# A nanobody against a DUF6894 protein, change by change

The starting design is a nanobody that lies across a strand, a loop and a helix of its target, a DUF6894 domain-containing protein from Sphingomonadaceae. All structures and outcomes here come from comparing computer predictions of the interface, and none is measured.

Target sequence: MPRYFFHLHECGTITPDVEGQELLDDSAAQVEALRLARNIMAGEIEGGRLCLLCRIEVHDAQGTMVMAMPFKDAVVVTGL

Starting design: EVQLLESGGGEVQPGGSLRLSCAASGFTFSDATLSWYRQAPGKQREWVSVIGSSGKTEYAESVKGRFTISRDNAKNTLYLQMSSLRAEDTAVYYCAKREQTIGYLRIYWGQGTLVTVKP

Predicted starting complex, target first:
Amino acid sequence: MPRYFFHLHECGTITPDVEGQELLDDSAAQVEALRLARNIMAGEIEGGRLCLLCRIEVHDAQGTMVMAMPFKDAVVVTGL
Amino acid sequence: EVQLLESGGGEVQPGGSLRLSCAASGFTFSDATLSWYRQAPGKQREWVSVIGSSGKTEYAESVKGRFTISRDNAKNTLYLQMSSLRAEDTAVYYCAKREQTIGYLRIYWGQGTLVTVKP
């Protein structure tokens, strides 16, 4: 299975994923990026914070960006 | 339970060196992806360096060539060797563990150790 890397971009800093994760294809990587973004945001909310400017960049094993998942696109915000 | 305990912080002159340590427990250290972050007063926490289970390393551009991350799997200890320190390196330094599985990504944090670079 292809290996995908989920790099976290937080307000001007990048936390690289140096291990990666084997997934079936690009569509599986997109689903995973959405789940990871939501999981990170849930942890931030437990700490009383949320940064919608963050994103996950998904790269393949060749270093090519497959997609980006902005946190703001991973959720629907209402009541503002 | 994941536990990360930093030490080795202190005051140092510009151009000086310090070595930070992080004693880890509660997980299989040799399998873990481990990182250093820092937070200067009034700023957001920023990533500094990472070391994977294979020993692969990456560094933030601002510290590349001056800082060296390493791990001792026999001692369950992560290190950050800092040299050529500058005033802008003043921050609380945090040890962190990236835990990632399908649908799950959490970063576990230590309590931090203060590094102050004084003129």

Numbering is sequential along each chain and follows no antibody scheme. The binder's framework meets the strand: Tyr37 hydrogen-bonds to target Thr15, while Trp47 bonds through its backbone to target Thr13 and rests on Ile14 and Pro16. At the target's loop, binder Val50 and Glu58 lie against Val18, and binder Thr33 and Ser53 hydrogen-bond to Glu19. CDR3 reaches the helix, where the backbones of Gly103 and Leu105 bond to target Glu32 and Asn39, respectively.

Each design is compared with the parent sequence, meaning the best one so far.

## CDR2 and CDR3 across the target's loop and helix

The first design, Gly52Phe + Ser54Glu + Leu105Val, is predicted to be very harmful. In the parent sequence, binder Gly52 and Ser54 sit at the edge of target Glu19, and binder Leu105 rests on target Ile40. The variant cannot be placed reliably, so its contacts are unknown. Crowding by phenylalanine, repulsion between glutamates and valine's shorter reach are all plausible causes.

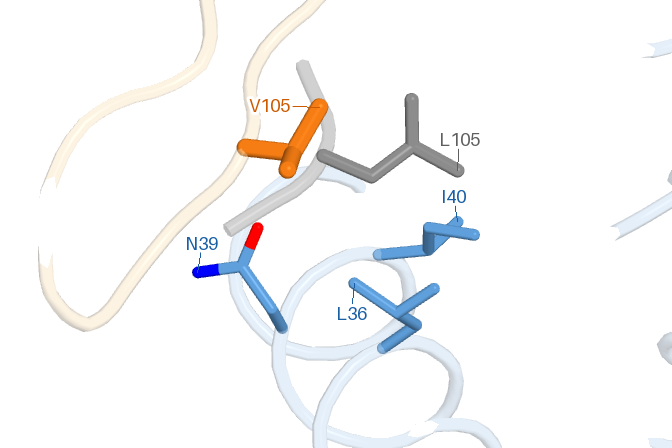
Leu105Val, with the variant laid onto the parent's pose near target Leu36, Asn39 and Ile40; the old side chain is gray, the new one orange and the target's residues blue. These views use one predicted model apiece and draw its polar contacts as dashes; only those that persist from model to model count as bonds in the text.

Glu58Leu + Gln100Arg + Ile102Pro is predicted to be beneficial and becomes the parent sequence. Binder Leu58 keeps the contact with target Val18 and adds Pro16, a nonpolar patch that should suit leucine. Where Gln100 only grazed the target, Arg100 forms a salt bridge with Glu32, hydrogen-bonds to Gln21 and lies against Leu36. Binder Pro102 gives up a backbone bond to target Gln21, and binder Arg98 loses its bond to the backbone of target Phe6. The gains seem to outweigh these losses, though no single change can take the credit.

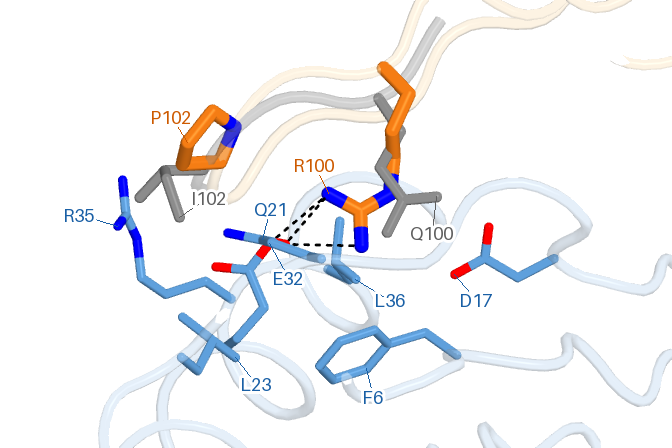
Gln100Arg + Ile102Pro, with target residues including Gln21, Glu32, Arg35 and Leu36.

Thr101Ser is predicted to be helpful and is carried forward. Either side chain at this CDR3 position only brushes target Glu32, so the contacts do not explain the gain.

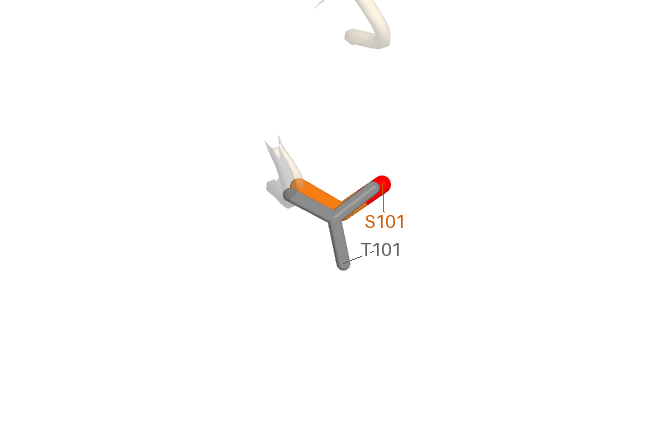
Thr101Ser, with no target residue close enough to be drawn.

For Glu99Asp, the predicted effect is strongly deleterious. Neither acid has a lasting contact with the target, yet the binder shifts. Its Gln44 gains contact with target Cys11 and Cys51, while its Trp47 and Arg100 lose hydrogen bonds to target Thr13 and Gln21, respectively. The longer glutamate may support the shape of CDR3, and it stays.

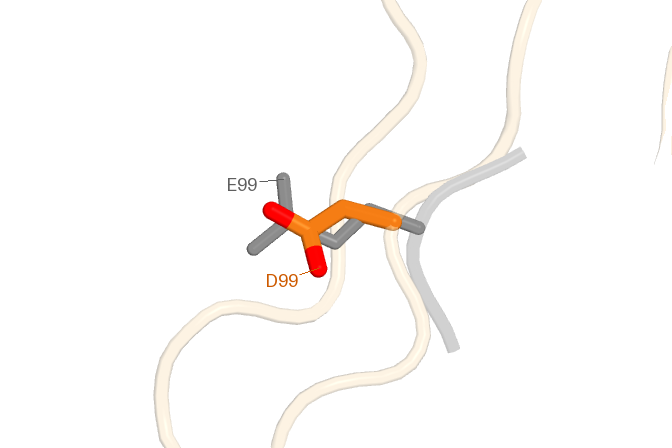
Glu99Asp, with the old binder laid onto the new pose and no target residue near enough to draw.

Arg98Leu is predicted to be beneficial and joins the parent sequence. The binder trades a salt bridge with target Asp17 for packing against Thr15. Meanwhile, target Glu19 loses its bond to binder Thr33 and gains backbone and side-chain bonds from binder Ser54. Charged groups pay a price for leaving water, so a nonpolar contact may be worth more here than the ion pair, although the rearrangement around Glu19 could also contribute.

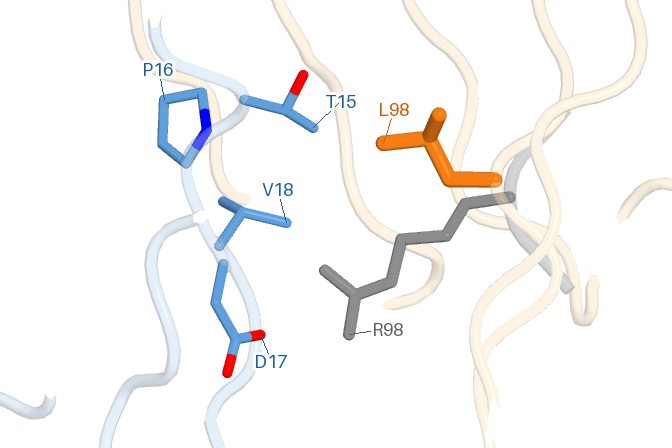
Arg98Leu beside target Thr15, Pro16, Asp17 and Val18.

## CDR3 along the helix

Arg106Gly is predicted to be very harmful. Binder Arg106 hydrogen-bonds to the backbone and side chain of target Asn39, whereas glycine makes no stable contact. Binder Leu105 also comes away from target Ile40, and binder Ser54 from Glu19. Both the missing side chain and a more flexible loop could be responsible.

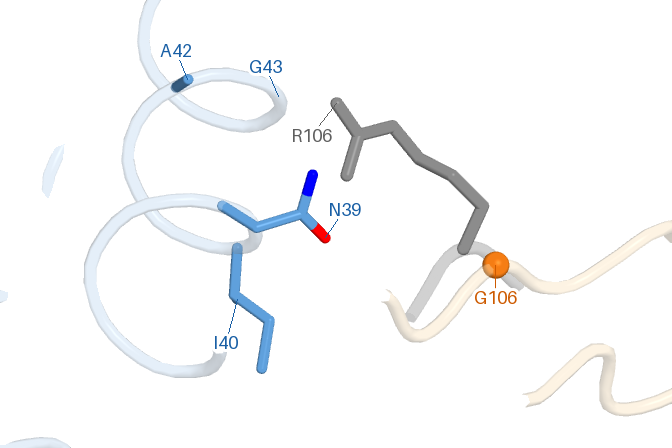
Arg106Gly with target Asn39, Ile40, Ala42 and Gly43.

The next design, Arg100Leu, is predicted to be strongly deleterious. Leucine still touches target Leu36 and adds Asp17, but it cannot reproduce the salt bridge to Glu32 or the hydrogen bond to Gln21. This site appears to want arginine's charged tip as well as its nonpolar stem.

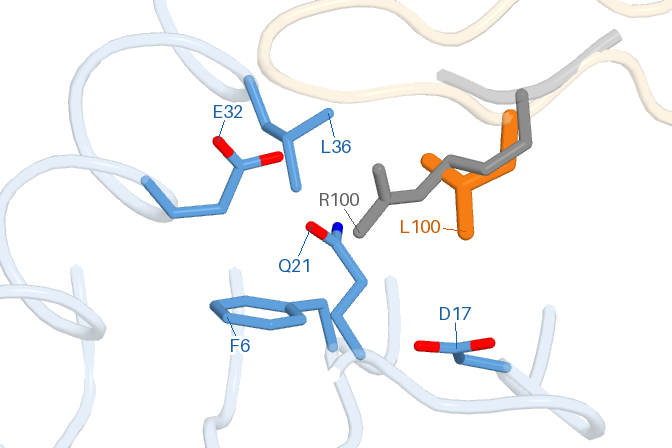
Arg100Leu among target Phe6, Asp17, Gln21, Glu32 and Leu36.

With Arg106Leu, a large harmful effect is predicted. Leucine loses the hydrogen bonds to target Asn39 and finds no other partner, and binder Ser54 again releases target Glu19. Since leucine fares poorly just as glycine does, flexibility alone is an unlikely explanation, and arginine's reach and polar end probably matter.

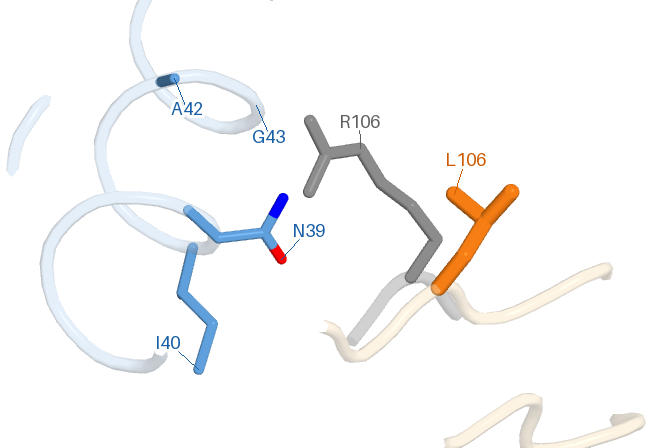
Arg106Leu with target Asn39, Ile40, Ala42 and Gly43.

Leu105Gln is predicted to be highly deleterious. Glutamine lies against target Asn39 and hydrogen-bonds to it, but leucine's backbone bond to that residue and its contact with Ile40 are gone. Binder Gly103 also loses its bond to target Glu32. A new polar contact seems a poor substitute for a hydrophobic anchor on the helix.

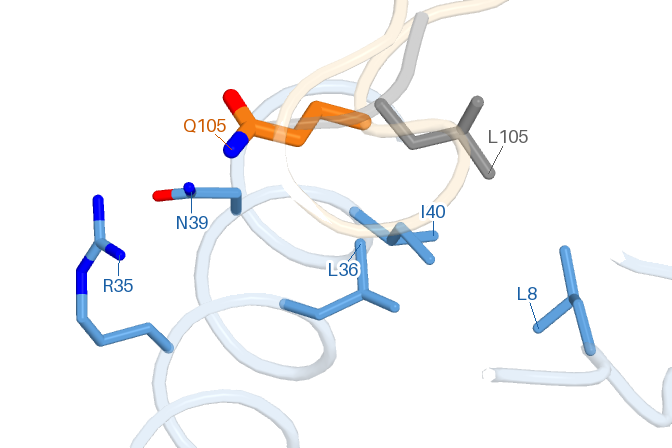
Leu105Gln near target Leu8, Arg35, Leu36, Asn39 and Ile40.

Gly103Ala is predicted to be very harmful. Alanine rests against target Arg35, and glycine's backbone bond to Glu32 disappears, as does the bond from binder Arg106 to the backbone of target Asn39. Even a methyl group may keep the loop from approaching the helix properly, or the backbone may need a conformation that only glycine adopts easily.

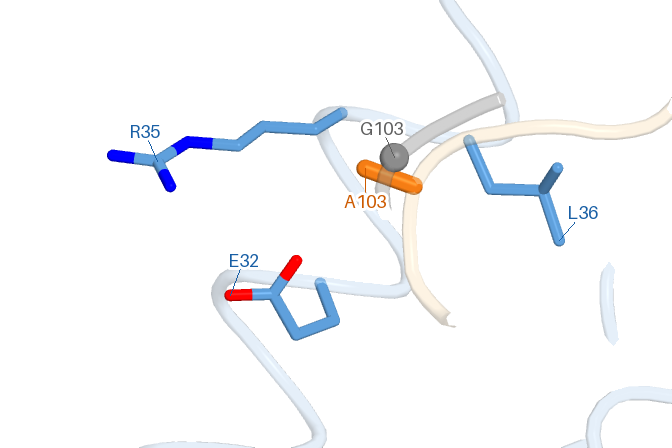
Gly103Ala facing target Glu32, Arg35 and Leu36.

## The flank of CDR2 and the tip of CDR3

Thr57Val is predicted to be neutral, and the parent sequence keeps threonine. These similarly shaped side chains both only skim target Val18, which suggests that the hydroxyl matters little to the interface.

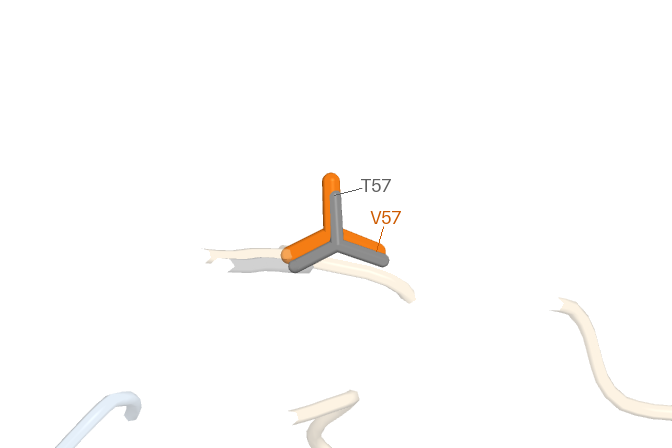
Thr57Val, with no target residue within drawing distance.

The prediction for Gly103Gln is strongly deleterious. Like alanine, glutamine leans on target Arg35 and forfeits the backbone bond to Glu32. Binder Tyr104 and Leu105 lose contacts with target Asn39 as well. Binder Arg100 gains bonds to the backbone of the target's strand, apparently without making up the loss.

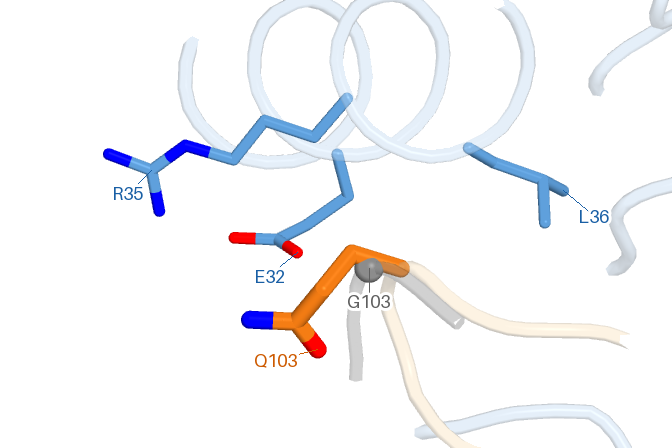
Gly103Gln facing target Glu32, Arg35 and Leu36.

Tyr104His is predicted to be harmful. Either ring lies against target Asn39, but with histidine present, binder Arg106 no longer hydrogen-bonds to that residue. The cost may therefore be indirect, with tyrosine helping to position the arginine.

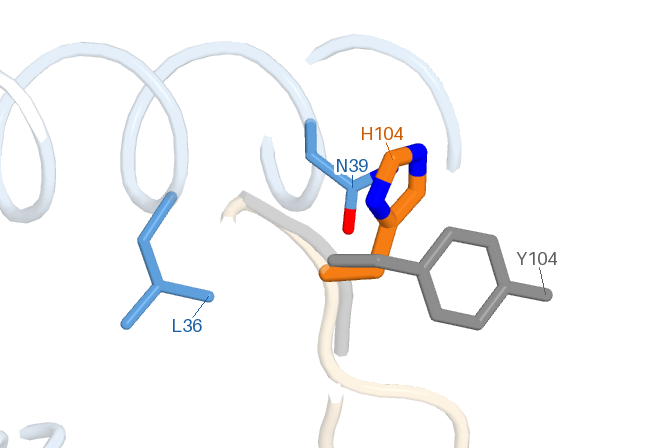
Tyr104His next to target Leu36 and Asn39.

Together, Gly52Met + Ser53Lys + Tyr104His are predicted to be highly deleterious. Binder Met52 gains packing on target Val18 and Glu19, but binder positions 53 and 54 lose their hydrogen bonds to Glu19, and Val50 parts from Val18. Binder His104 now hardly reaches the helix, although Arg106 finds a salt bridge with target Glu46. Tyr104His alone costs less, which implicates the CDR2 changes without separating them.

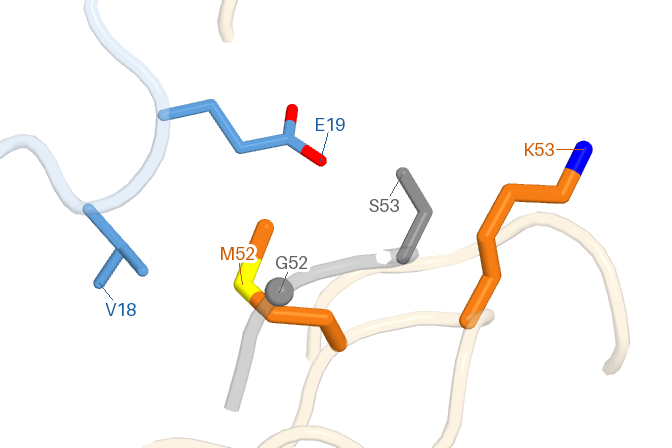
Gly52Met + Ser53Lys beside target Val18 and Glu19.

Ser54Gly + Thr57Ala + Gly103Asn is predicted to be very harmful. Binder Gly54 gives up serine's bonds to target Glu19, which gains bonds from binder Thr33 and Ser53 instead, and Ala57 has no lasting contact. Binder Asn103 touches target Arg35 and replaces the backbone bond to Glu32 with a side-chain bond. Earlier designs make position 103 a suspect, but this combination cannot assign the blame.

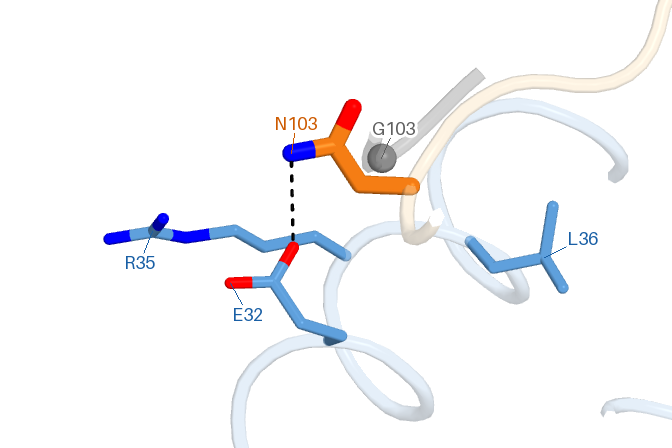
Gly103Asn in the combined design, with target Glu32, Arg35 and Leu36.

## Around target Val18 and Glu32

Lys56Ile is predicted to be deleterious. Both side chains rest on target Val18, so the more hydrophobic one gains no new partner. Target Glu19 regains a bond to binder Thr33 but loses those to Ser54, suggesting that the branched isoleucine disturbs the neighboring CDR2 turn.

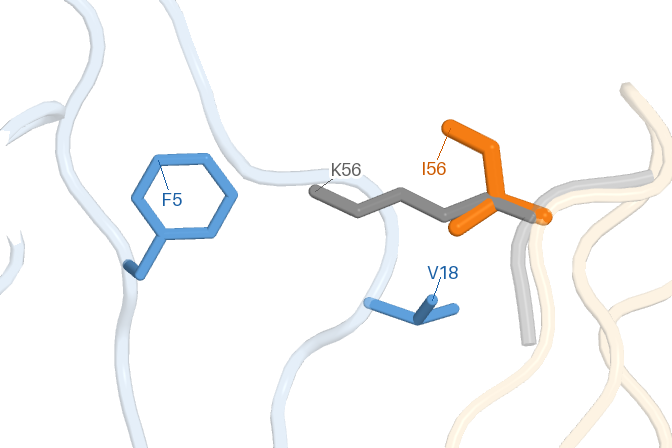
Lys56Ile with target Phe5 and Val18.

On its own, Gly103Asn is predicted to be strongly harmful. Asparagine again touches target Arg35 and bonds to Glu32 through its side chain instead of its backbone, while binder Arg106 loses its hold on target Asn39. This change could thus account for the poor showing of the earlier combination. Alanine, glutamine and asparagine all point to a position that fits best without a side chain.

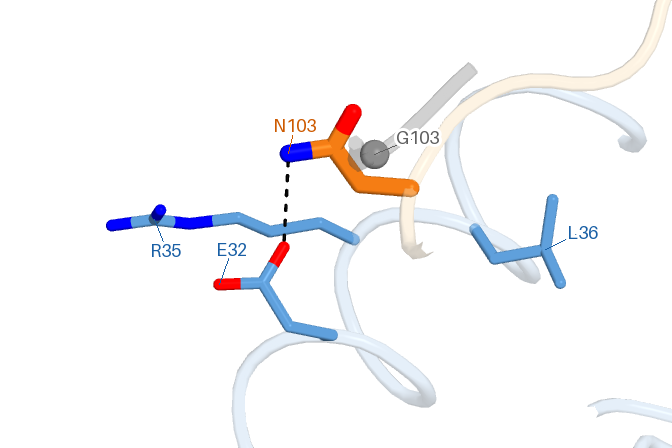
Gly103Asn alone, with target Glu32, Arg35 and Leu36.

Val50Tyr has a harmful predicted effect. Tyrosine keeps the contact with target Val18 and adds a hydrogen bond to Glu19, but binder Ser53 and Ser54 lose their backbone bonds to that glutamate. The backbone bond to target Thr13 also passes from binder Trp47 to Arg45. The large ring probably pushes the surrounding interface out of place.

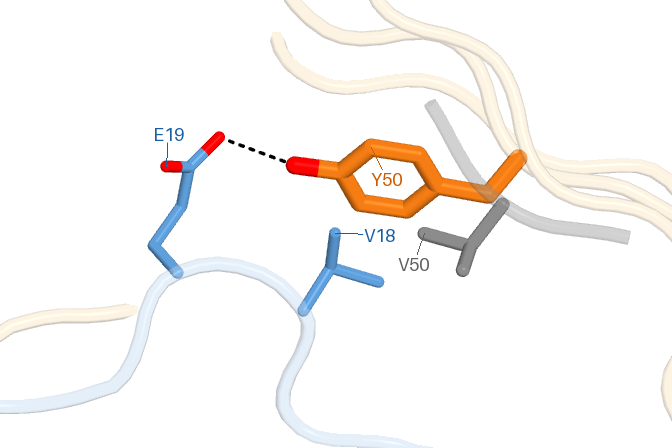
Val50Tyr beside target Val18 and Glu19.

## The whole interface

The best design carries Glu58Leu + Arg98Leu + Gln100Arg + Thr101Ser + Ile102Pro. It is predicted to be far better than the starting design, and its interface is modelled with confidence.

Final design: EVQLLESGGGEVQPGGSLRLSCAASGFTFSDATLSWYRQAPGKQREWVSVIGSSGKTLYAESVKGRFTISRDNAKNTLYLQMSSLRAEDTAVYYCAKLERSPGYLRIYWGQGTLVTVKP

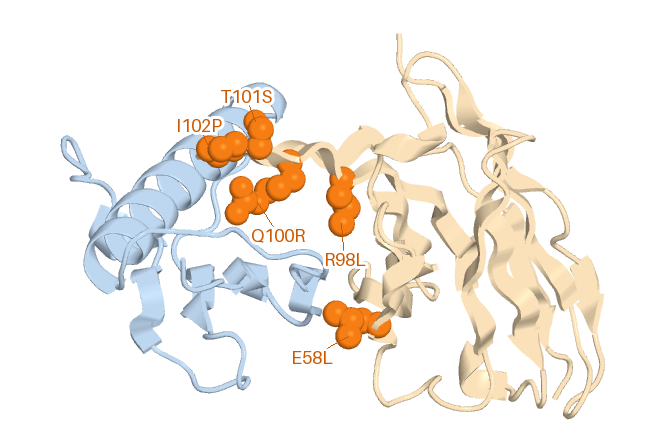
The whole final complex, with the target pale blue, the binder pale orange and the side chains that differ from the start as orange spheres.

Along the target's strand, the predictions favor a binder with leucine at 98 against Thr15, alongside the unchanged framework contacts of Tyr37 and Trp47. Around target Val18, they favor packing by binder Val50, Lys56 and Leu58, though the last was tried only in combination. Target Glu19 appears best served by a compact CDR2 turn, with Ser53 and Ser54 supplying hydrogen bonds. Binder position 57 tolerates valine, and serine is preferred to threonine at 101.

On the helix, the predictions favor binder arginines at 100, for target Glu32 and nearby Gln21, and at 106, for target Asn39. Between them the binder does best with glycine at 103 for its backbone bond to Glu32, tyrosine at 104 against Asn39 and leucine at 105 against Ile40. The changes to avoid are adding a side chain at 103, removing either arginine, making 105 polar, shortening Glu99 and crowding CDR2 with bulky residues. In these models, a new side-chain contact is often a poor trade when it costs the backbone hydrogen bonds to target Glu19, Glu32 or Asn39.